# Shaping a minibinder for pyridoxamine 5'-phosphate oxidase

The target is a protein from Amycolatopsis annotated as a pyridoxamine 5'-phosphate oxidase. The binding site lies mostly on its beta strands, where nonpolar side chains sit among charged and polar ones.

Target sequence: MFDSVGPEVLDRHACLELLGSVGLGRIVYTERAMPAIQPVQFTVYEEAVIIRASPGGKLSAAARDAVVAFEAGSFSEDLSSGWSVRVVGQATEIRCPLELAALKGVSLPGWSPAPNDLYLRIPIEVVSGRRIPDERNGIKPALSQ

Starting binder, 89 residues: GARENRREALGFLAIYLAARGDPRAEAVARLAGAEDISEVRISEEYRRLREKYRSGELRAAFSDDEDTVIFVGMIEIALYFLRRLLRAA

In silico complex, binder last:
């Protein structure tokens, strides 16, 4: 009989590794003094969350130079195991041509960039994460032989 | 604006801390521009999230529920503002 485990607190390195393992997250921001949330595709690059956004969209308008929270996670179907990582930082638009060129070589999951897409950068200044490992609960019953 | 967003986030944090019995709630209320916790004003959407927290509807550890993610995210944003204000003092 194995013990059940509760969430473990992750250090920065583990948080960054887990963030790098997925491509979809959720950004929490303020729009006209109201809290808002939006799913976004992202990647981690040089210790920052990079998000591609449509020009003139709500996110590009509201998050530019704003403090935002970003969350990504992965959970088992029954929610008994998995992980969640949250980043807080000030989002800025990437305008430098050299930085934009470097980002063109970095794949964002799921979608090809449009010519006029904007890139938002959230430096990973504050990061926290929790994980319930499946390793103890994932051990199959012992083979009888 | 940015100033209004910061005031709302800090006000929300103050109310959250007060609900937990945290003695820092009054100091955070003053940083949000209120004389005390009873004078903190927050928007209806923040009040809705507070009521869901009080009722236990917000999930604890892992969540794909948007309201839980928003709740935790706004607390984290407010803590970010608080850290910056305390460092500047």
């Amino acid at each position: 009989m194995f013990d059940s485990v509760g969430p473990e607190v992750l250090d920065r390195h583990a948080c960054l590794e887990l963030l790098g393992s997925v491509g979809l997250g959720r950004i929490v921001y303020t729009e006209r003094a109201m809290p808002a949330i939006q799913p976004v595709q992202f990647t981690v690059y040089e210790e920052a969350v990079i998000i591609r956004a449509s020009p003139g969209g709500k996110l590009s308008a509201a998050a530019r130079d704003a403090v935002v929270a970003f969350e990504a996670g992965s959970f088992s179907e029954d929610l008994s195991s998995g992980w969640s990582v949250r980043v807080v930082g000030q989002a800025t638009e990437i305008r430098c041509p050299l930085e934009l060129a470097a980002l063109k070589g970095v794949s964002l999951p799921g979608w090809s960039p449009a010519p006029n897409d904007l890139y938002l950068r959230i430096p990973i200044e504050v990061v926290s994460g929790r994980r319930i490992p499946d390793e103890r609960n994932g051990i199959k019953p012992a083979l009888s032989q | 604006g940015a100033r209004e967003n910061r005031r709302e986030a800090l006000g929300f944090l103050a109310i959250y801390l007060a609900a937990r019995g945290d003695p820092r709630a009054e100091a955070v209320a003053r940083l949000a521009g209120a004389e005390d916790i009873s004078e903190v004003r927050i928007s209806e959407e923040y009040r809705r999230l507070r009521e869901k927290y009080r009722s236990g509807e917000l999930r604890a550890a892992f969540s794909d529920d948007e309201d839980t993610v928003i709740f935790v995210g706004m607390i984290e944003i407010a803590l970010y503002f608080l850290r910056r204000l305390l460092r500047a003092a």

All structures and binding effects described here are computed, and none has been measured.

The binder lays helix 4 across the target's Pro35, Ile37, Val67 and Val88. Helix 1 meets the target's Thr30 and Ala33, helix 3 rests near Pro35, and a loop reaches toward Trp83. Each candidate carries substitutions in the binder and is compared with the baseline, the best design so far.

## Helices 3 and 4 on the target's strands

The first candidate changes valine 69 to lysine in helix 4, where the valine packs against the target's Arg26 and Ile37. Computed binding is about the same, and the starting design remains the baseline. Lys69 keeps that packing and forms a salt bridge with the target's Glu71, but it also brings positive charge close to Arg26, and the hydrogen bond between Arg26 and the binder's Ser63 is lost. Attraction and repulsion may roughly cancel.

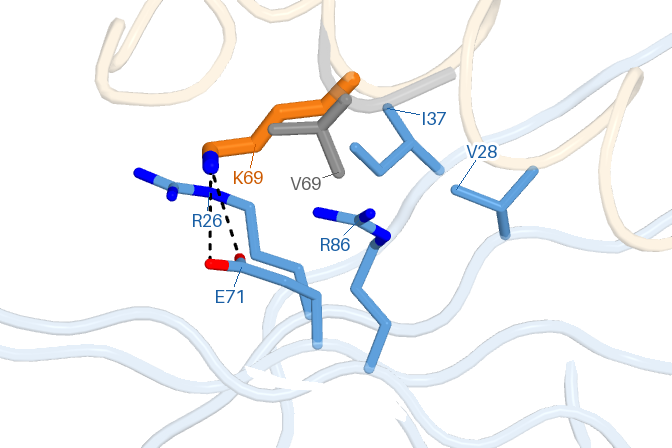
Valine 69 to lysine near the target's Arg26, Ile37 and Glu71, with the old side chain gray, the new one orange and target residues blue. Dashes in these pictures mark polar contacts in a single prediction; the description keeps to bonds found in a majority of the models.

In helix 3, tyrosine 46 rests on the target's Pro35. Changing this tyrosine to arginine is predicted to destabilize the complex severely. No reliable bound arrangement emerges, so there are no new contacts to read. Aromatic rings stack well against proline, and a flexible, charged chain is probably a poor replacement.

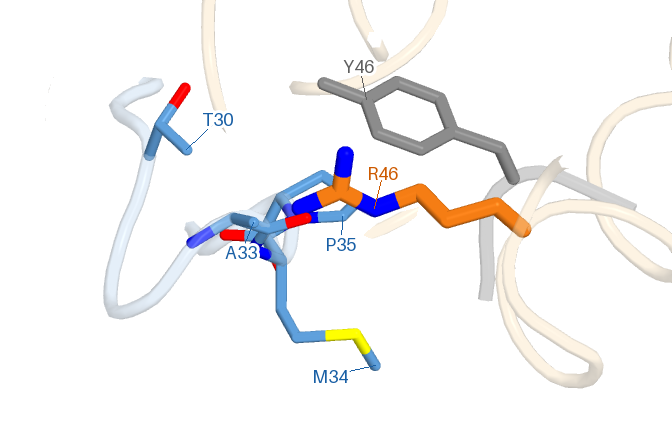
Tyrosine 46 to arginine, overlaid on the earlier pose beside the target's Met34 and Pro35.

The next candidate changes methionine 74 to threonine and isoleucine 77 to methionine, both in helix 4. Met74 covers the target's Val28 and Pro35, while Ile77 lies on Val67, Val68 and Ala69. Computed binding falls steeply, and the binder's placement becomes uncertain. Threonine is shorter and more polar than methionine, and methionine is floppier than isoleucine, so either change could spoil the fit to this nonpolar patch.

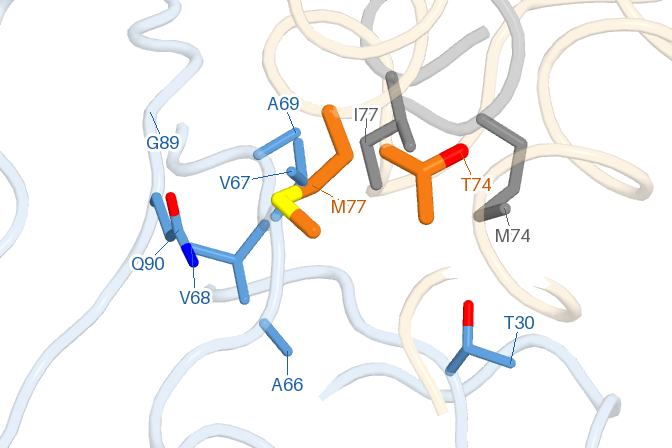
Methionine 74 to threonine and isoleucine 77 to methionine, overlaid on the earlier pose near the target's Thr30, Val67 and Ala69.

## The loop and helix 1

Alanine 60, a loop residue with no steady target contact, is changed to serine. The candidate is predicted to bind about as tightly as the baseline and is not kept. Ser60 makes no lasting contact either. Hydrogen bonds come and go elsewhere with no net effect, as might be expected of a small change away from the target's surface.

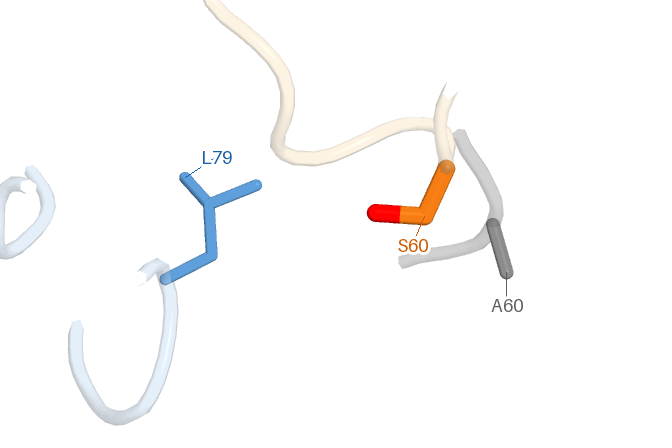
Alanine 60 to serine, with the target's Leu79.

Glutamate 8 to proline in helix 1 comes together with glutamate 45 to glutamine in helix 3. Glu8 touches the target's Ala33, and Glu45 lies against Met34 and Pro35. Computed binding goes down. Pro8 touches Thr30 as well as Ala33, while Gln45 holds only Pro35. Proline tends to disrupt helices, and each substitution removes a negative charge, but their effects cannot be separated.

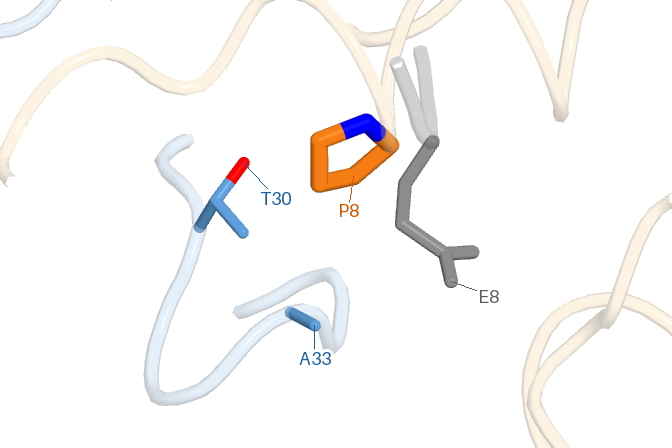
Glutamate 8 to proline beside the target's Thr30 and Ala33.

Also in helix 1, asparagine 5 packs against the target's Thr30. Changing this asparagine to glutamine is predicted to stabilize the complex, and the candidate becomes the baseline. Gln5 packs on the target's Val67 and hydrogen bonds to its backbone, while the binder's Met74 gains contact with Tyr29. The extra methylene probably lets the amide reach the strand comfortably while adding nonpolar contact.

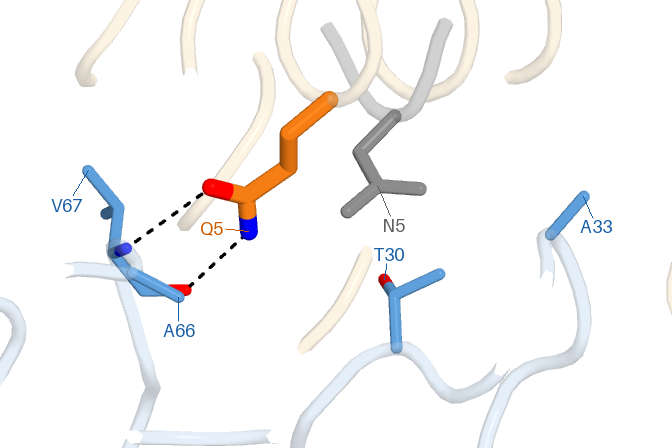
Asparagine 5 to glutamine among the target's Thr30, Ala66 and Val67.

The following candidate pairs leucine 49 to proline with phenylalanine 62 to asparagine. Leu49, in helix 3, only grazes the target's Pro35, whereas Phe62 nestles from the loop among the target's Phe75, Trp83, Ile132 and their neighbors. The pair is predicted to bind far more weakly. Asn62 gives up that pocket and touches only the target's Leu79, and Pro49 has no steady contact. Losing the ring is a plausible cause, although proline may also distort helix 3.

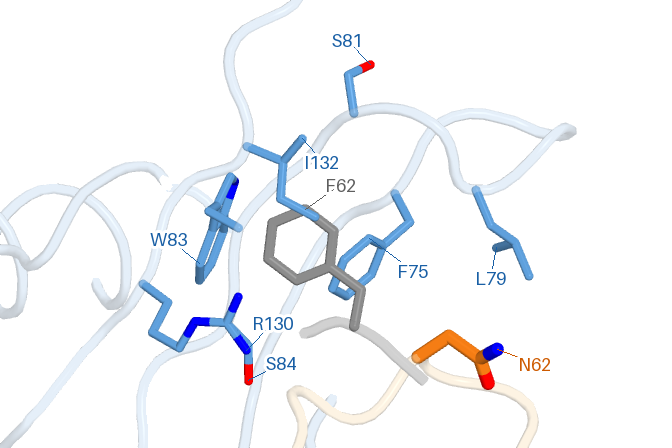
Phenylalanine 62 to asparagine near the target's Phe75, Leu79, Trp83 and Ile132.

Glutamate 8, lying against the target's Ala33, is now changed to phenylalanine alone. Computed binding drops. The ring still packs on Ala33 and finds no new partner, so the contacts explain little. A large hydrophobic group may be poorly suited to this spot.

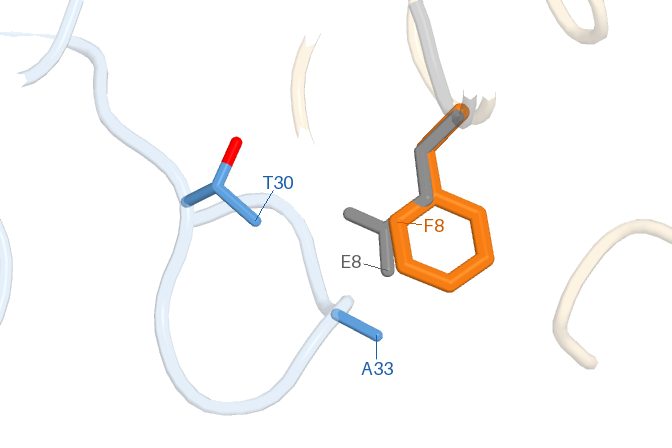
Glutamate 8 to phenylalanine, with the target's Thr30 and Ala33.

## Around the target's Pro35 and along helix 4

Tyrosine 46 to tryptophan is combined with glutamate 66 to alanine. The tyrosine sits on the target's Pro35, and the glutamate, in helix 4, on Ile37. Together they are predicted to destabilize the complex. Trp46 stays on Pro35 and adds a hydrogen bond to the backbone of the target's Ala33, but Ala66 hardly reaches Ile37. The cost could come from the bulkier ring, the lost packing or both.

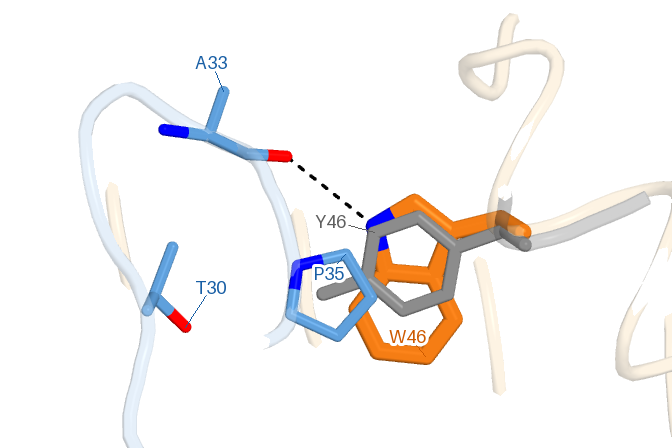
Tyrosine 46 to tryptophan near the target's Ala33 and Pro35.

Arginine 83 in helix 4 just brushes the target's Val126. With this arginine changed to phenylalanine, computed binding goes down sharply. No dependable pose is found, and so faint an original contact does not explain the loss. The charge may matter to the binder's own structure or to its attraction to the target.

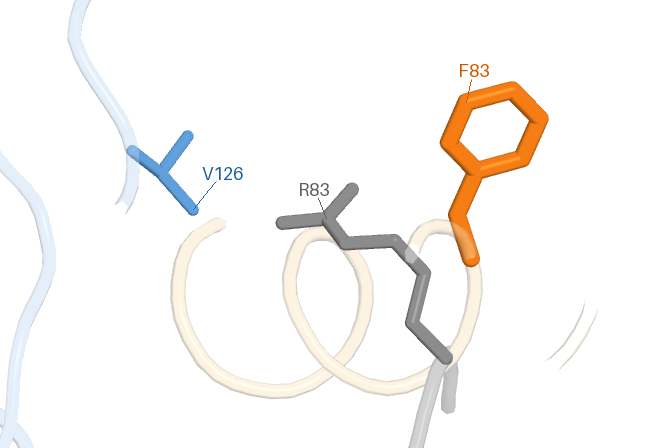
Arginine 83 to phenylalanine, overlaid on the earlier pose with the target's Val126.

Another candidate changes tyrosine 46 to asparagine, replacing the ring that lies on the target's Pro35. It is predicted to bind more weakly. Asn46 makes no steady contact, and the binder's Met74 shifts from the target's Tyr29 to Thr30. Taken with the arginine result, this suggests that position 46 needs a broad, flat surface against the proline.

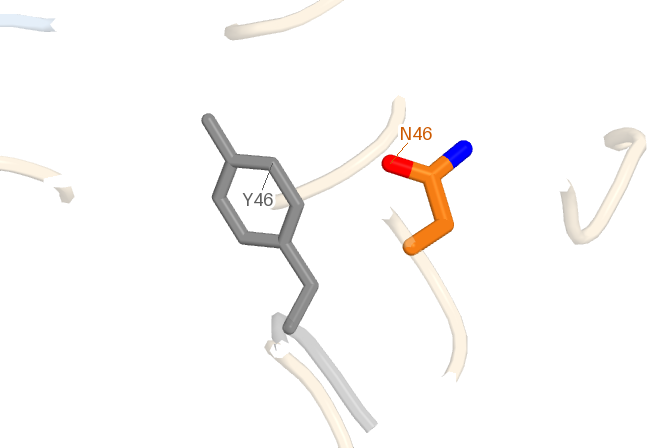
Tyrosine 46 to asparagine, with the old binder overlaid on the new pose and no target residue near enough to draw.

Alanine 2 to leucine arrives with glutamate 76 to alanine. Ala2, at the start of helix 1, has no steady contact. In the current baseline Glu76, in helix 4, forms a salt bridge with the target's Arg86 and packs on Val88. Computed binding goes up, and both substitutions enter the baseline. Leu2 reaches the target's Gln90 and the binder's Leu49 settles onto Pro35, while Ala76 only skims Arg86 and Val88. The gain may reflect the new packing or alanine's preference for helices, and neither substitution can be credited alone. The salt bridge, at least, appears dispensable in this pairing.

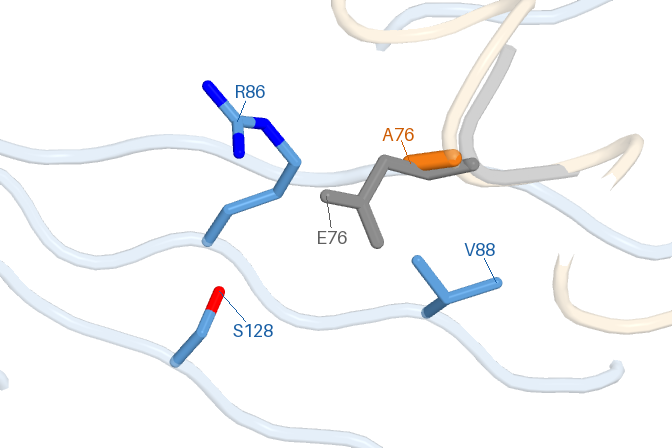
Glutamate 76 to alanine beside the target's Arg86 and Val88.

## Helices 1 and 3 near the target's Thr30

Changing glutamate 8 to aspartate shortens the side chain that touches the target's Ala33. Computed binding is essentially unchanged, so the baseline keeps glutamate. Asp8 makes only faint contact with Ala33. Since phenylalanine keeps that packing yet fares worse, an acidic or polar group probably matters more here than the contact itself.

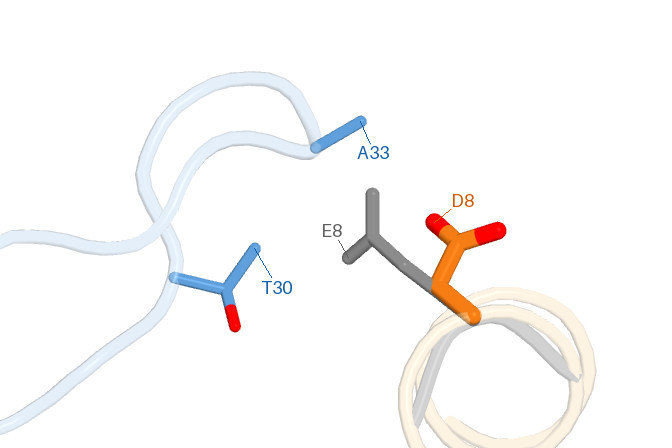
Glutamate 8 to aspartate near the target's Thr30 and Ala33.

Its neighbor, alanine 9, has no steady target contact and is changed to valine. This candidate is predicted to bind more tightly and takes over as the baseline. Val9 itself only grazes the target's Thr30, but Gln5 now packs against Thr30 and hydrogen bonds to it, and Leu2 gains the target's Ala66. Helix 3 gives up some packing on Met34 and Pro35. The benefit seems indirect, with valine perhaps seating helix 1 so that other side chains fit better.

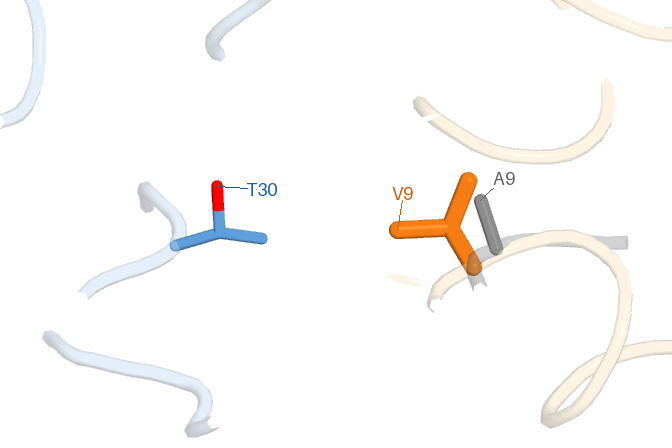
Valine in place of alanine 9, with the target's Thr30.

Next come glutamate 8 to methionine and leucine 49 to arginine. In this baseline Glu8 packs on the target's Thr30 and Ala33 and hydrogen bonds to the backbone of Met34, while Leu49 lightly touches Pro35. The combination is predicted to destabilize the complex greatly. Met8 keeps the packing but loses the hydrogen bond, Arg49 remains at the fringe of Pro35, and the binder's Glu45, Phe62 and Met74 all shed contacts. This fits a preference for an acidic residue at position 8, though the added arginine may share the responsibility.

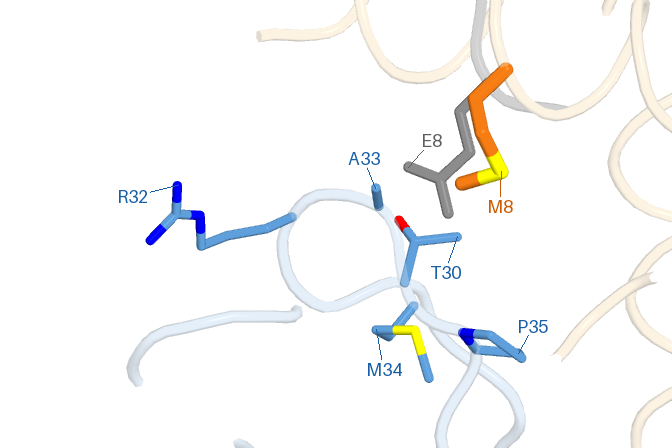
Glutamate 8 to methionine among the target's Thr30, Ala33 and Met34.

Glutamate 45 packs against the target's Pro35 from helix 3. When it is changed to leucine, computed binding plummets and the binder has no well-defined position on the target. A hydrophobic side chain might seem a natural partner for proline, so packing alone does not account for this. The glutamine tried earlier also lacks the charge and also belongs to a candidate with weaker predicted binding, which hints that the acid is useful.

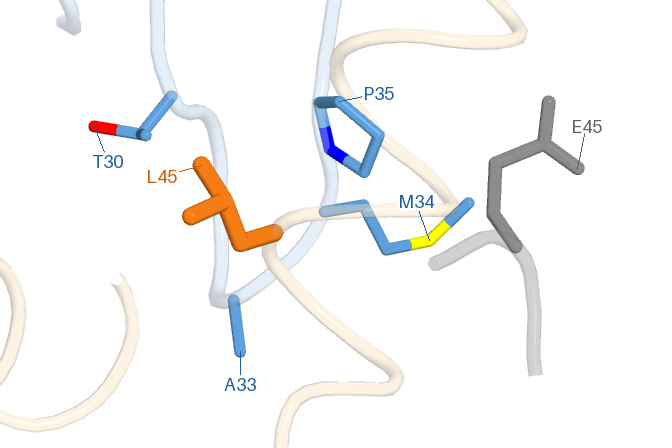
Glutamate 45 to leucine, overlaid on the earlier pose near the target's Met34 and Pro35.

Glutamine 5 now packs on the target's Thr30 and Val67, hydrogen bonding to the former and to the backbone of the latter. Changing this glutamine to arginine gives a candidate predicted to bind much more weakly. No trustworthy pose results. Arginine is longer and charged, and its side chain cannot accept hydrogen bonds, so it probably cannot occupy the amide's niche.

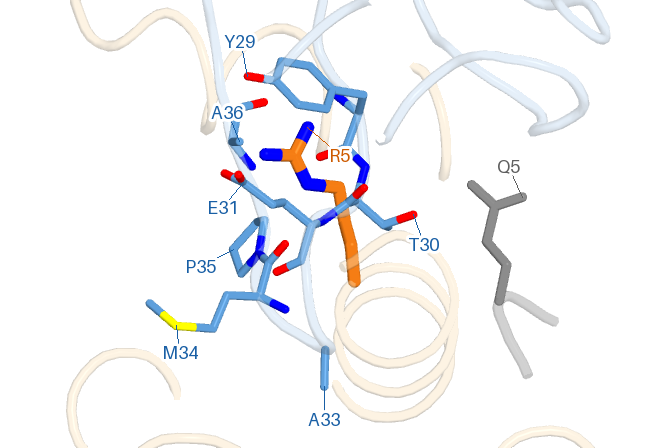
Glutamine 5 to arginine, overlaid on the earlier pose near the target's Tyr29, Thr30 and Ala33.

Changing glutamine 5 to asparagine restores the starting residue at the same spot between the target's Thr30 and Val67. Computed binding goes down. Asn5 retains the hydrogen bonds, but it packs on the target's Ala66 in place of Thr30 and Val67, and the binder's Leu2 and Glu8 lose some packing too. Glutamine thus comes out ahead in both backgrounds, probably because its length allows hydrogen bonding and close packing together.

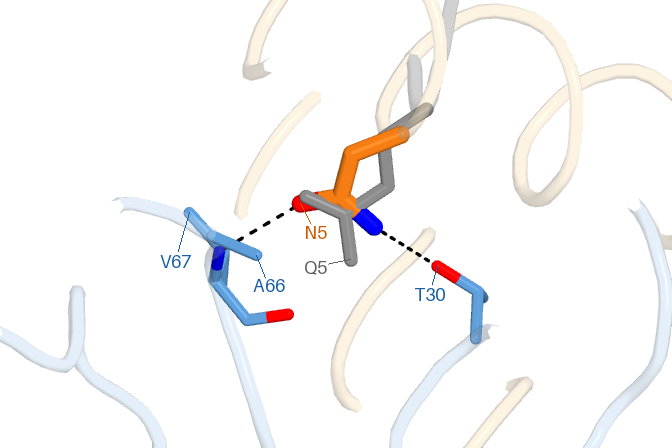
Glutamine 5 to asparagine among the target's Thr30, Ala66 and Val67.

## What the target wants from a binder

The best design combines alanine 2 to leucine, asparagine 5 to glutamine, alanine 9 to valine and glutamate 76 to alanine. It is predicted to bind far more tightly than the starting design, with a confidently modelled interface.

Final sequence: GLREQRREVLGFLAIYLAARGDPRAEAVARLAGAEDISEVRISEEYRRLREKYRSGELRAAFSDDEDTVIFVGMIAIALYFLRRLLRAA

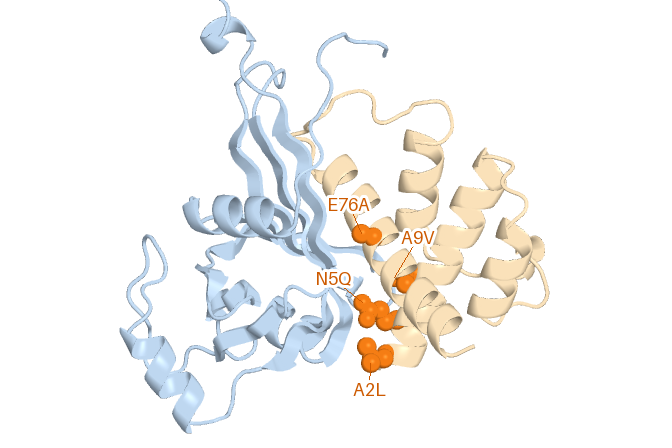
The final complex, with the target pale blue, the binder pale orange and side chains that differ from the start as orange spheres.

The predictions favor a nonpolar face on helix 4, with Ile70, Met74, Ile77 and Phe81 covering the target's Val28, Pro35, Ile37 and Val67. They also favor keeping Tyr46 on the target's Pro35 and Phe62 in the pocket by Trp83, although the evidence for Phe62, Met74 and Ile77 comes from paired substitutions. The binder's Tyr80 and Arg84 make polar contacts with the target's Glu125, but their contribution is untested.

On helix 1, the predictions favor glutamine at position 5 to bridge the target's Thr30 and Val67, an acidic residue at 8 and valine at 9. Leucine at 2 and alanine at 76 are favored as a pair.

The changes to avoid, judging by computed binding, are arginine or asparagine at binder positions 5 and 46, and hydrophobic replacements for Glu8, Glu45 or Arg83. Proline within a helix is suspect, though it appears only alongside other substitutions. A new salt bridge next to a like charge, as with Lys69, brings no predicted gain.